# Mutational analysis of a nanobody designed against N-(5'-phosphoribosyl)anthranilate isomerase

The target was N-(5'-phosphoribosyl)anthranilate isomerase from Chloroflexota.

Target sequence: MTRVKICGISEAAYALAAAEAGADFIGLVFAPSKRQVTVDKAGEIILALKRLPSPPLAVGVFVNTPAHEVNRIAECCRLDWVQLSGDESWEYCKDIERPIIKAIHVPNWKHEEETLDDLSIGHKLLKGRAFICLLDSHVEGSYGGTGQTFDWGLAGQVSQRFPVIIAGGLSPENVGQAIKLVRPWGVDVSSGVETEGVKDVAKIKAFIRAVKKADKERQKQGLRTKKAEEDGR

Starting nanobody (VHH), numbered sequentially along the chain: QVQLVETGGGLVQPGGSLRLSCTASGFTDSDLFMTWYRQAPGKQRELVAVIKISDDGTNYTDSVRGRFTISRDNTKNMVYLQMNSLKPEDTAVYYCNVLPGTSWGQGTQVTVSS

The predicted pose of the binder on its target:
Amino acid sequence: MTRVKICGISEAAYALAAAEAGADFIGLVFAPSKRQVTVDKAGEIILALKRLPSPPLAVGVFVNTPAHEVNRIAECCRLDWVQLSGDESWEYCKDIERPIIKAIHVPNWKHEEETLDDLSIGHKLLKGRAFICLLDSHVEGSYGGTGQTFDWGLAGQVSQRFPVIIAGGLSPENVGQAIKLVRPWGVDVSSGVETEGVKDVAKIKAFIRAVKKADKERQKQGLRTKKAEEDGR
Amino acid sequence: QVQLVETGGGLVQPGGSLRLSCTASGFTDSDLFMTWYRQAPGKQRELVAVIKISDDGTNYTDSVRGRFTISRDNTKNMVYLQMNSLKPEDTAVYYCNVLPGTSWGQGTQVTVSS
Repeated sequence: MTRVKICGISEAAYALAAAEAGADFIGLVFAPSKRQVTVDKAGEIILALKRLPSPPLAVGVFVNTPAHEVNRIAECCRLDWVQLSGDESWEYCKDIERPIIKAIHVPNWKHEEETLDDLSIGHKLLKGRAFICLLDSHVEGSYGGTGQTFDWGLAGQVSQRFPVIIAGGLSPENVGQAIKLVRPWGVDVSSGVETEGVKDVAKIKAFIRAVKKADKERQKQGLRTKKAEEDGR
Repeated sequence: QVQLVETGGGLVQPGGSLRLSCTASGFTDSDLFMTWYRQAPGKQRELVAVIKISDDGTNYTDSVRGRFTISRDNTKNMVYLQMNSLKPEDTAVYYCNVLPGTSWGQGTQVTVSS
């Protein structure tokens, strides 16, 4: 079952709507952006979520922030996970107390070997730590949420070796195909569920429905393949 | 839904040992880590130990490193925490969890006192 992260939530009402729609993660951005939240606002949103019987996980999104400040904010707001979306090294990750989403910026498909080598180094260095990688397109001067897509062929090859979240340019219209091609552990969306820069509840619902539909199609194909193998015995 | 049952807690003297067990039912292929947390009175729940499901890689918070060992039995969906050289500051309710989930069991009390 593909996990769903809705990122760039800055109001409790949208957090609750995403939760009702079936999001697994809610992303709260502490780095400079139009979606930035303060510590007080993030705390308010997370308290509202924690009142739900099965709340989504709250993820704080940081860019090149000192590890001690990330840990302080995570404790103060009661974050479940932290996402590192800057240029944080694998060694930096050792100083983070919460489970980690580590963003890997993938500029284009010609860096496949370099990307796999980097991920292999990270998995060796962070052996036993609670982390998952997020593959995102990288645009100079911007960190995530640009709406641009990257080579899903590369993401598919990475996904065969490592559980990954894919991000960058996802929308209700393309996420089903992305799941089919990449078979990721999870998907992340921000601007693809917005209208004029504001979260759009109908698009959030449509995005999650498209993910669930793609998962059901994969389950049906898997069941047919297993049945054909059993019958052919 | 993952259902979690912790056992093995108790009262022990400083320097003693305990072995905690956790049964996780409802565990799926999308779960990545089995973990132990603890919560001391008046404090937030803190991560203590992690075991990665795919390769059994382990990690620990600094205060227990070298004294505690997390392990699992992948055929029975069991996770264990062997706690040696126990100190009074290890007194807490211990919870297992399966990440990235937020389901919690009742926990098991560990009390270290003379």

All structures and binding changes described here were predicted by computation, and none was measured.

## P100V

Binder P100, in CDR3, lay against target R3, F25, W81 and W185. Its replacement by valine ranked lower than the starting design, which remained the parent sequence. The variant could not be placed reliably on the target. Valine is similarly nonpolar, so the proline ring's shape or its restraint of the backbone may have mattered at this largely aromatic patch.

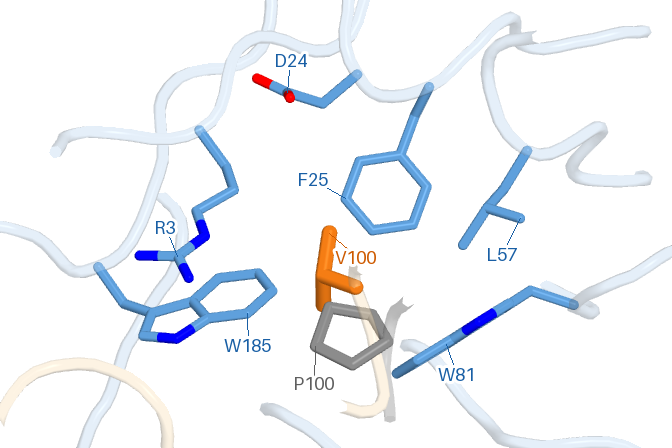
P100V near target R3, F25, W81 and W185, with the old side chain in gray, the new one in orange and target residues in blue. Dashes in these pictures mark polar contacts in a single prediction; the text goes by what most predictions agree on, which may be fewer bonds.

## N59D

In CDR2, binder N59 rested on the target loop at G128 and R129. Mutation to aspartate gave a large predicted loss and was not retained. No dependable binding geometry emerged. Although a negative charge might seem suited to the nearby arginine, the loop may have needed the neutral amide, which can donate hydrogen bonds and is less costly to remove from water.

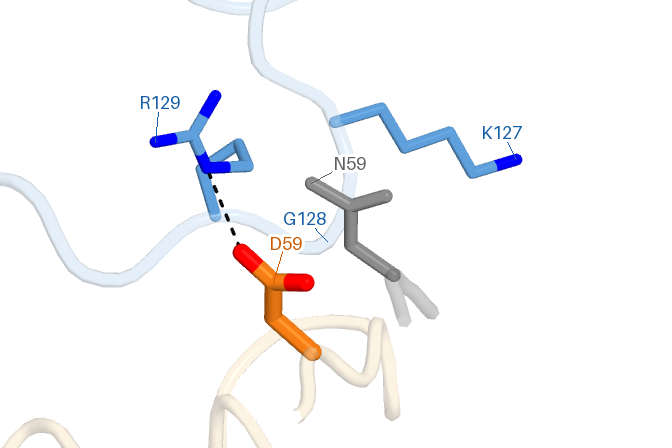
N59D beside target K127, G128 and R129.

## T102I

Binder T102, a CDR3 residue in contact with target L57, was changed to isoleucine. The calculation disfavored this variant, and threonine was kept. The modelled pose was uncertain, but the result suggested that a small or polar side chain suited this site better than a larger hydrophobic one, even beside a leucine.

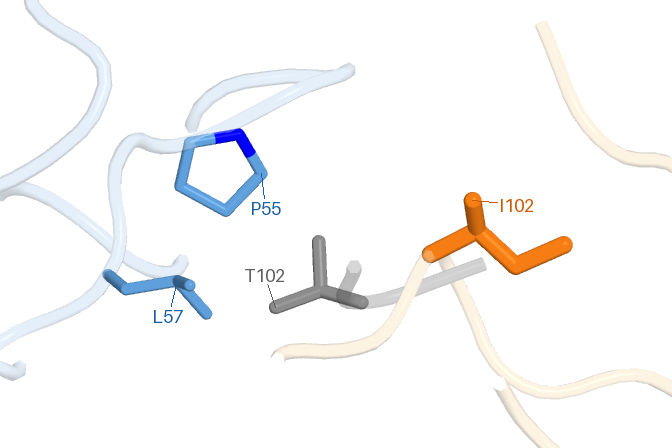
T102I, overlaid on the parent pose, with target P55 and L57.

## V50A

Binder V50 in CDR2 only grazed target G128 and A130. Shortening it to alanine was predicted to be highly damaging, so the parent sequence stood. The complex was poorly defined, and the light original contacts did not explain so large an effect. Valine may also have supported neighboring binder side chains.

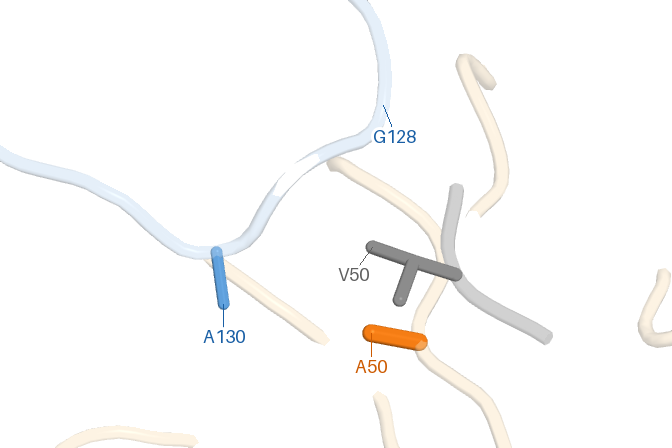
V50A opposite target G128 and A130.

## F33L

Binder F33, in CDR1, sat against target A130 and F131. The leucine variant ranked far worse and was set aside. It had no well-determined orientation on the target. Leucine preserved hydrophobic character, which pointed to the size or flat face of the aromatic ring as the likely requirement.

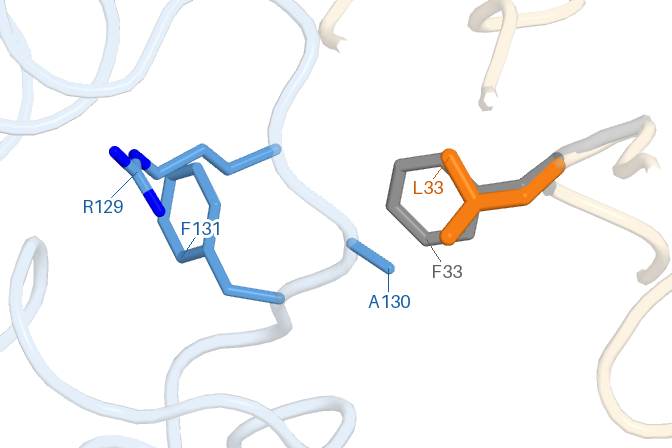
F33L, superimposed on the parent pose, with target R129, A130 and F131.

## G101L

Binder G101 in CDR3 made marginal contact with target L57. Introducing leucine produced a large predicted loss, and glycine stayed. No new contacts could be assigned with confidence. The added side chain may have lacked room, or the loop may have relied on a backbone conformation most accessible to glycine.

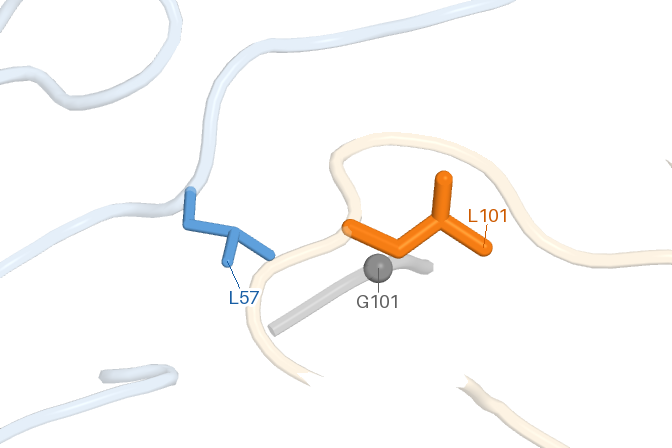
G101L next to target L57.

## F33P

Binder F33, the CDR1 partner of target A130 and F131, was next mutated to proline. This variant was strongly disfavored by the calculation and was discarded. Its placement was again unreliable. As with leucine, removal of the aromatic ring was a plausible cause, and proline may additionally have distorted the backbone.

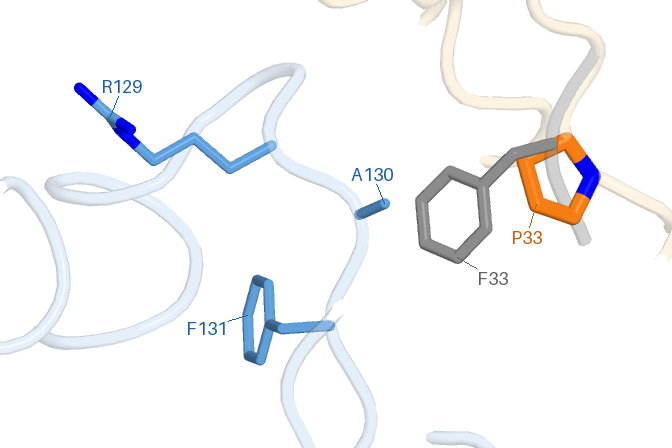
F33P, overlaid on the parent pose, near target R129, A130 and F131.

## D31Y

Binder D31 in CDR1 formed a salt bridge with target R3. Substitution with tyrosine gave a large predicted gain, and the variant became the parent sequence. Y31 only brushed R3, but neighboring binder S30 acquired a backbone hydrogen bond to that arginine. The benefit may therefore have come from a better seating of CDR1 that outweighed the lost charge pair, although the contacts did not fully explain its size.

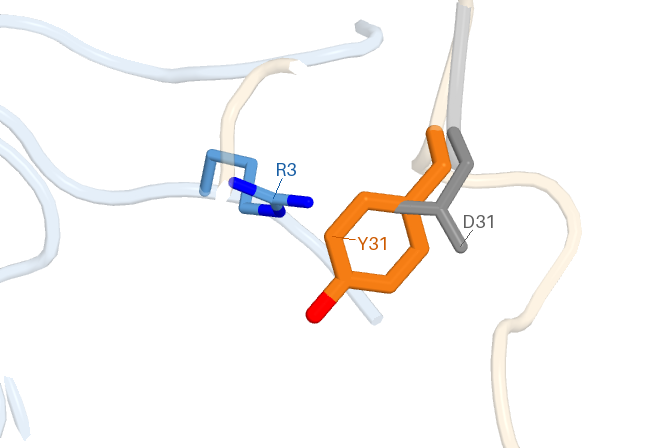
D31Y alongside target R3.

## S30G

Binder S30 in CDR1 made backbone hydrogen bonds to target R3 and W185, as well as a side-chain hydrogen bond to R3. With glycine here, the design ranked lower than the D31Y parent sequence, and serine was retained. The backbone bonds persisted and binder F33 gained contact with target R129, but the side-chain bond disappeared. The missing hydroxyl, perhaps together with greater loop flexibility, probably accounted for the decline.

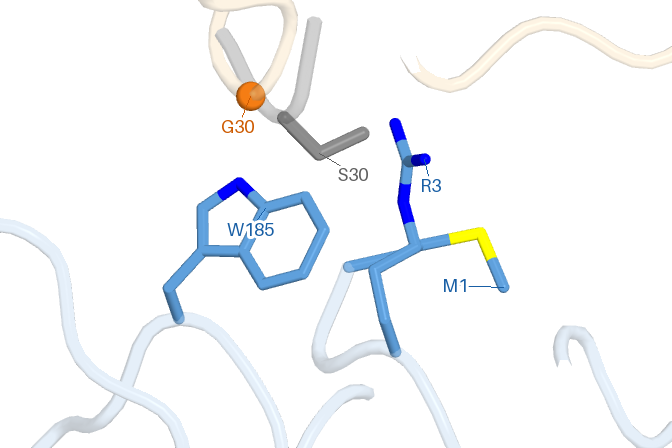
S30G with target M1, R3 and W185.

## T28D

Binder T28, in CDR1, had no consistent contact with the target. Aspartate at this position was predicted to be advantageous, making T28D/D31Y the parent sequence. D28 lightly touched target M1, while binder framework residue Q44 lost its contact with target E75. These changes offered no clear explanation, though longer-range attraction to positive groups on the target was one possibility.

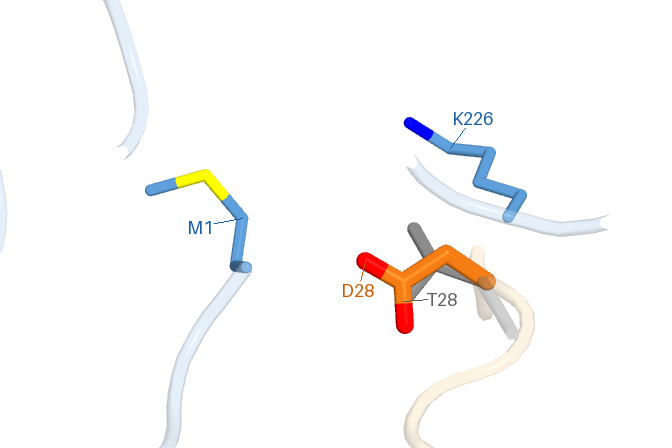
T28D shown with target M1 and K226.

## F33V

In the updated parent sequence, valine replaced binder F33, the CDR1 residue lying against target A130 and F131. The variant ranked much lower and was not carried forward. No trustworthy pose was obtained. Together with the leucine and proline results, this suggested that smaller aliphatic side chains could not reproduce the packing of the ring.

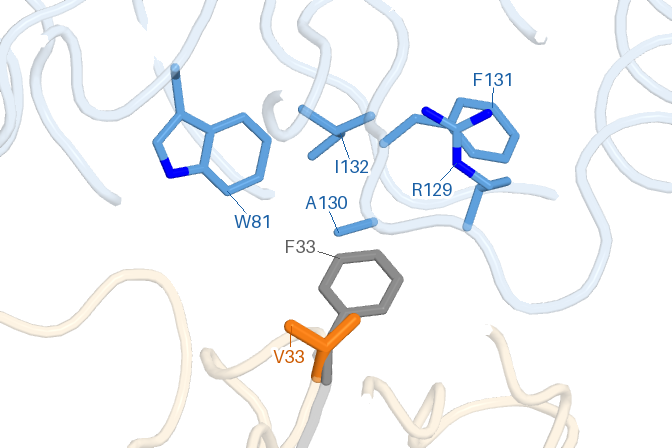
F33V among target W81, R129, A130, F131 and I132.

## L99K

Binder L99 in CDR3 made glancing contacts with target W81, P99 and A130. A large predicted loss followed its mutation to lysine, leaving the parent sequence unchanged. The arrangement of the complex was uncertain. A charged group was probably costly in these nonpolar surroundings, even though the leucine had touched them only lightly.

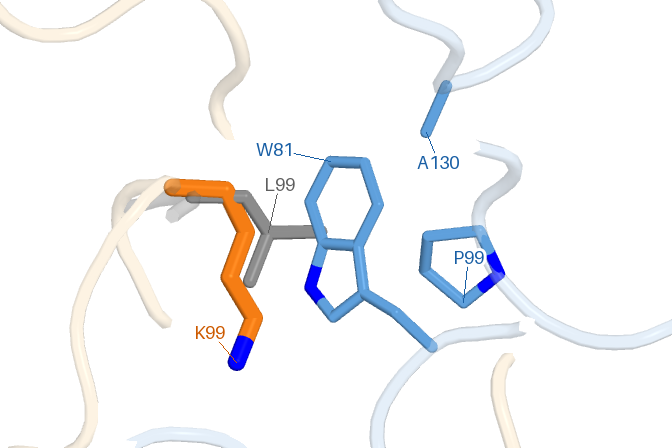
L99K, superimposed on the parent pose, with target W81, P99 and A130.

## K52T

Binder K52, in CDR2, just reached target H123. The threonine variant ranked higher, and T28D/D31Y/K52T became the parent sequence. T52 made slight contact with target G128 and R129. Elsewhere, binder Q44 regained its contact with target E75 and formed a hydrogen bond to target R98. Removing a long, positive side chain near target K127 and R129 may have eased repulsion and let the nanobody settle more closely.

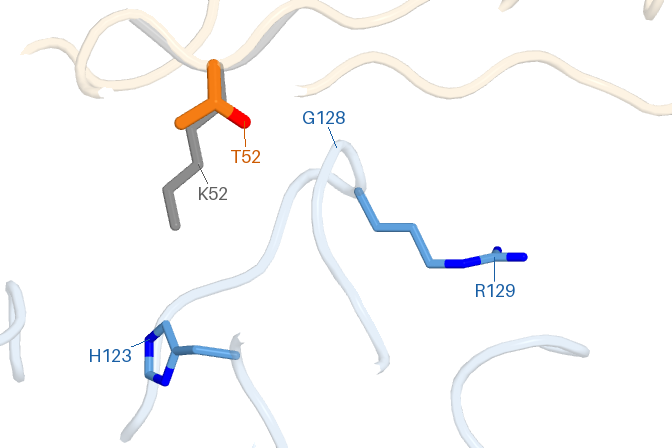
K52T near target H123, G128 and R129.

## S30M

Binder S30 in CDR1 was hydrogen-bonded to target R3 through its side chain and had a backbone hydrogen bond to target W185. Methionine was disfavored by the calculation and was not adopted. M30 kept the backbone bond and leaned against W185, but the bond to R3 was lost. As with glycine, the absent hydroxyl was the likely cause, and added nonpolar contact apparently did not compensate.

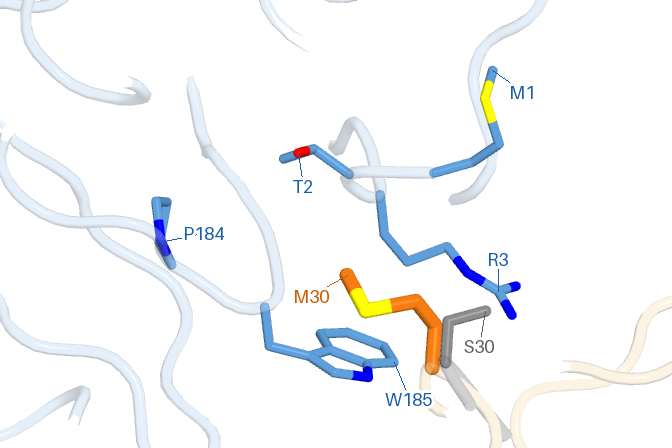
S30M with target M1, R3, P184 and W185.

## G57A

Binder G57 in CDR2 skimmed target K127 and G128. Alanine was predicted to be tolerated, ranking about level with the parent sequence, which was kept. A57 made firmer contact with K127, but this small addition seemingly contributed little or was offset by the loss of glycine's backbone freedom.

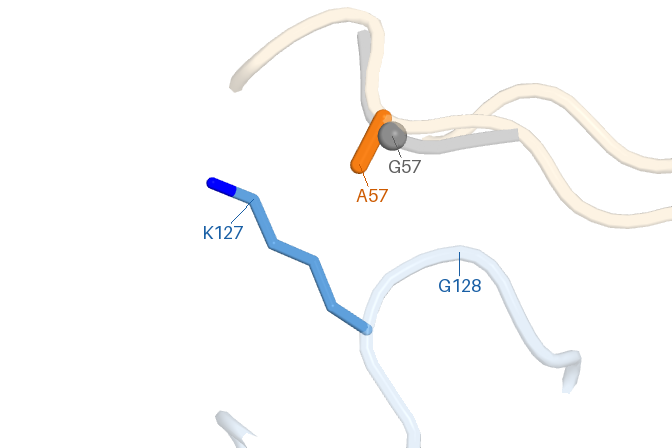
G57A beside target K127 and G128.

## T28D/D31Y/K52T

The best design carried T28D/D31Y/K52T and ranked far better than the starting nanobody.

Final sequence: QVQLVETGGGLVQPGGSLRLSCTASGFDDSYLFMTWYRQAPGKQRELVAVITISDDGTNYTDSVRGRFTISRDNTKNMVYLQMNSLKPEDTAVYYCNVLPGTSWGQGTQVTVSS

Its interface was modelled with confidence. In this model, binder Y31 rested against target R3, and binder V50 against target G128 and A130. Backbone hydrogen bonds also linked binder P100 to target R3 and binder N59 to target G128.

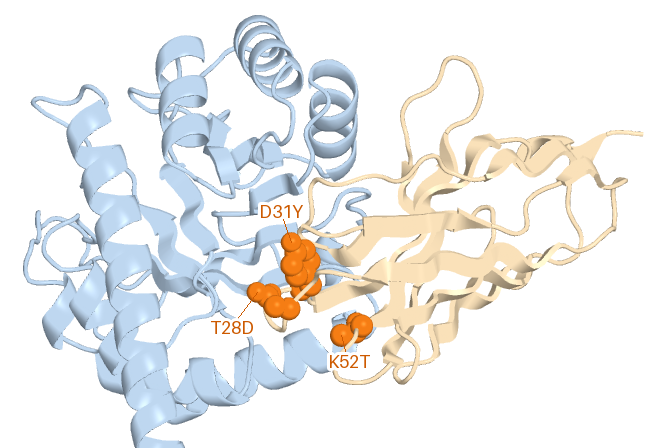
The whole final complex, with the target in pale blue, the binder in pale orange and the T28D/D31Y/K52T side chains as orange spheres.

Overall, the predictions favored a binder that covered the target's nonpolar surface and hydrogen-bonded to target R3. Binder P100 lay on target F25, W81 and W185, binder F33 on target A130 and F131, and binder L32 on target I132, P163 and W185. Binder Q44 added contacts with target E75, R78 and R98, although neither it nor L32 was tested by mutation.

In the binder's CDR1, the calculation preferred aspartate to threonine at 28, a small hydroxyl side chain at 30, tyrosine to the salt-bridging aspartate at 31, and an aromatic ring at 33. In CDR2 it favored valine at 50, threonine over lysine at 52 and a neutral amide at 59, while accepting glycine or alanine at 57. In CDR3 it favored keeping nonpolar L99, rigid P100, G101 and small, polar T102. The changes predicted to be most worth avoiding were charge at binder position 59 or 99, smaller side chains at 33 or 50, and bulk at 101.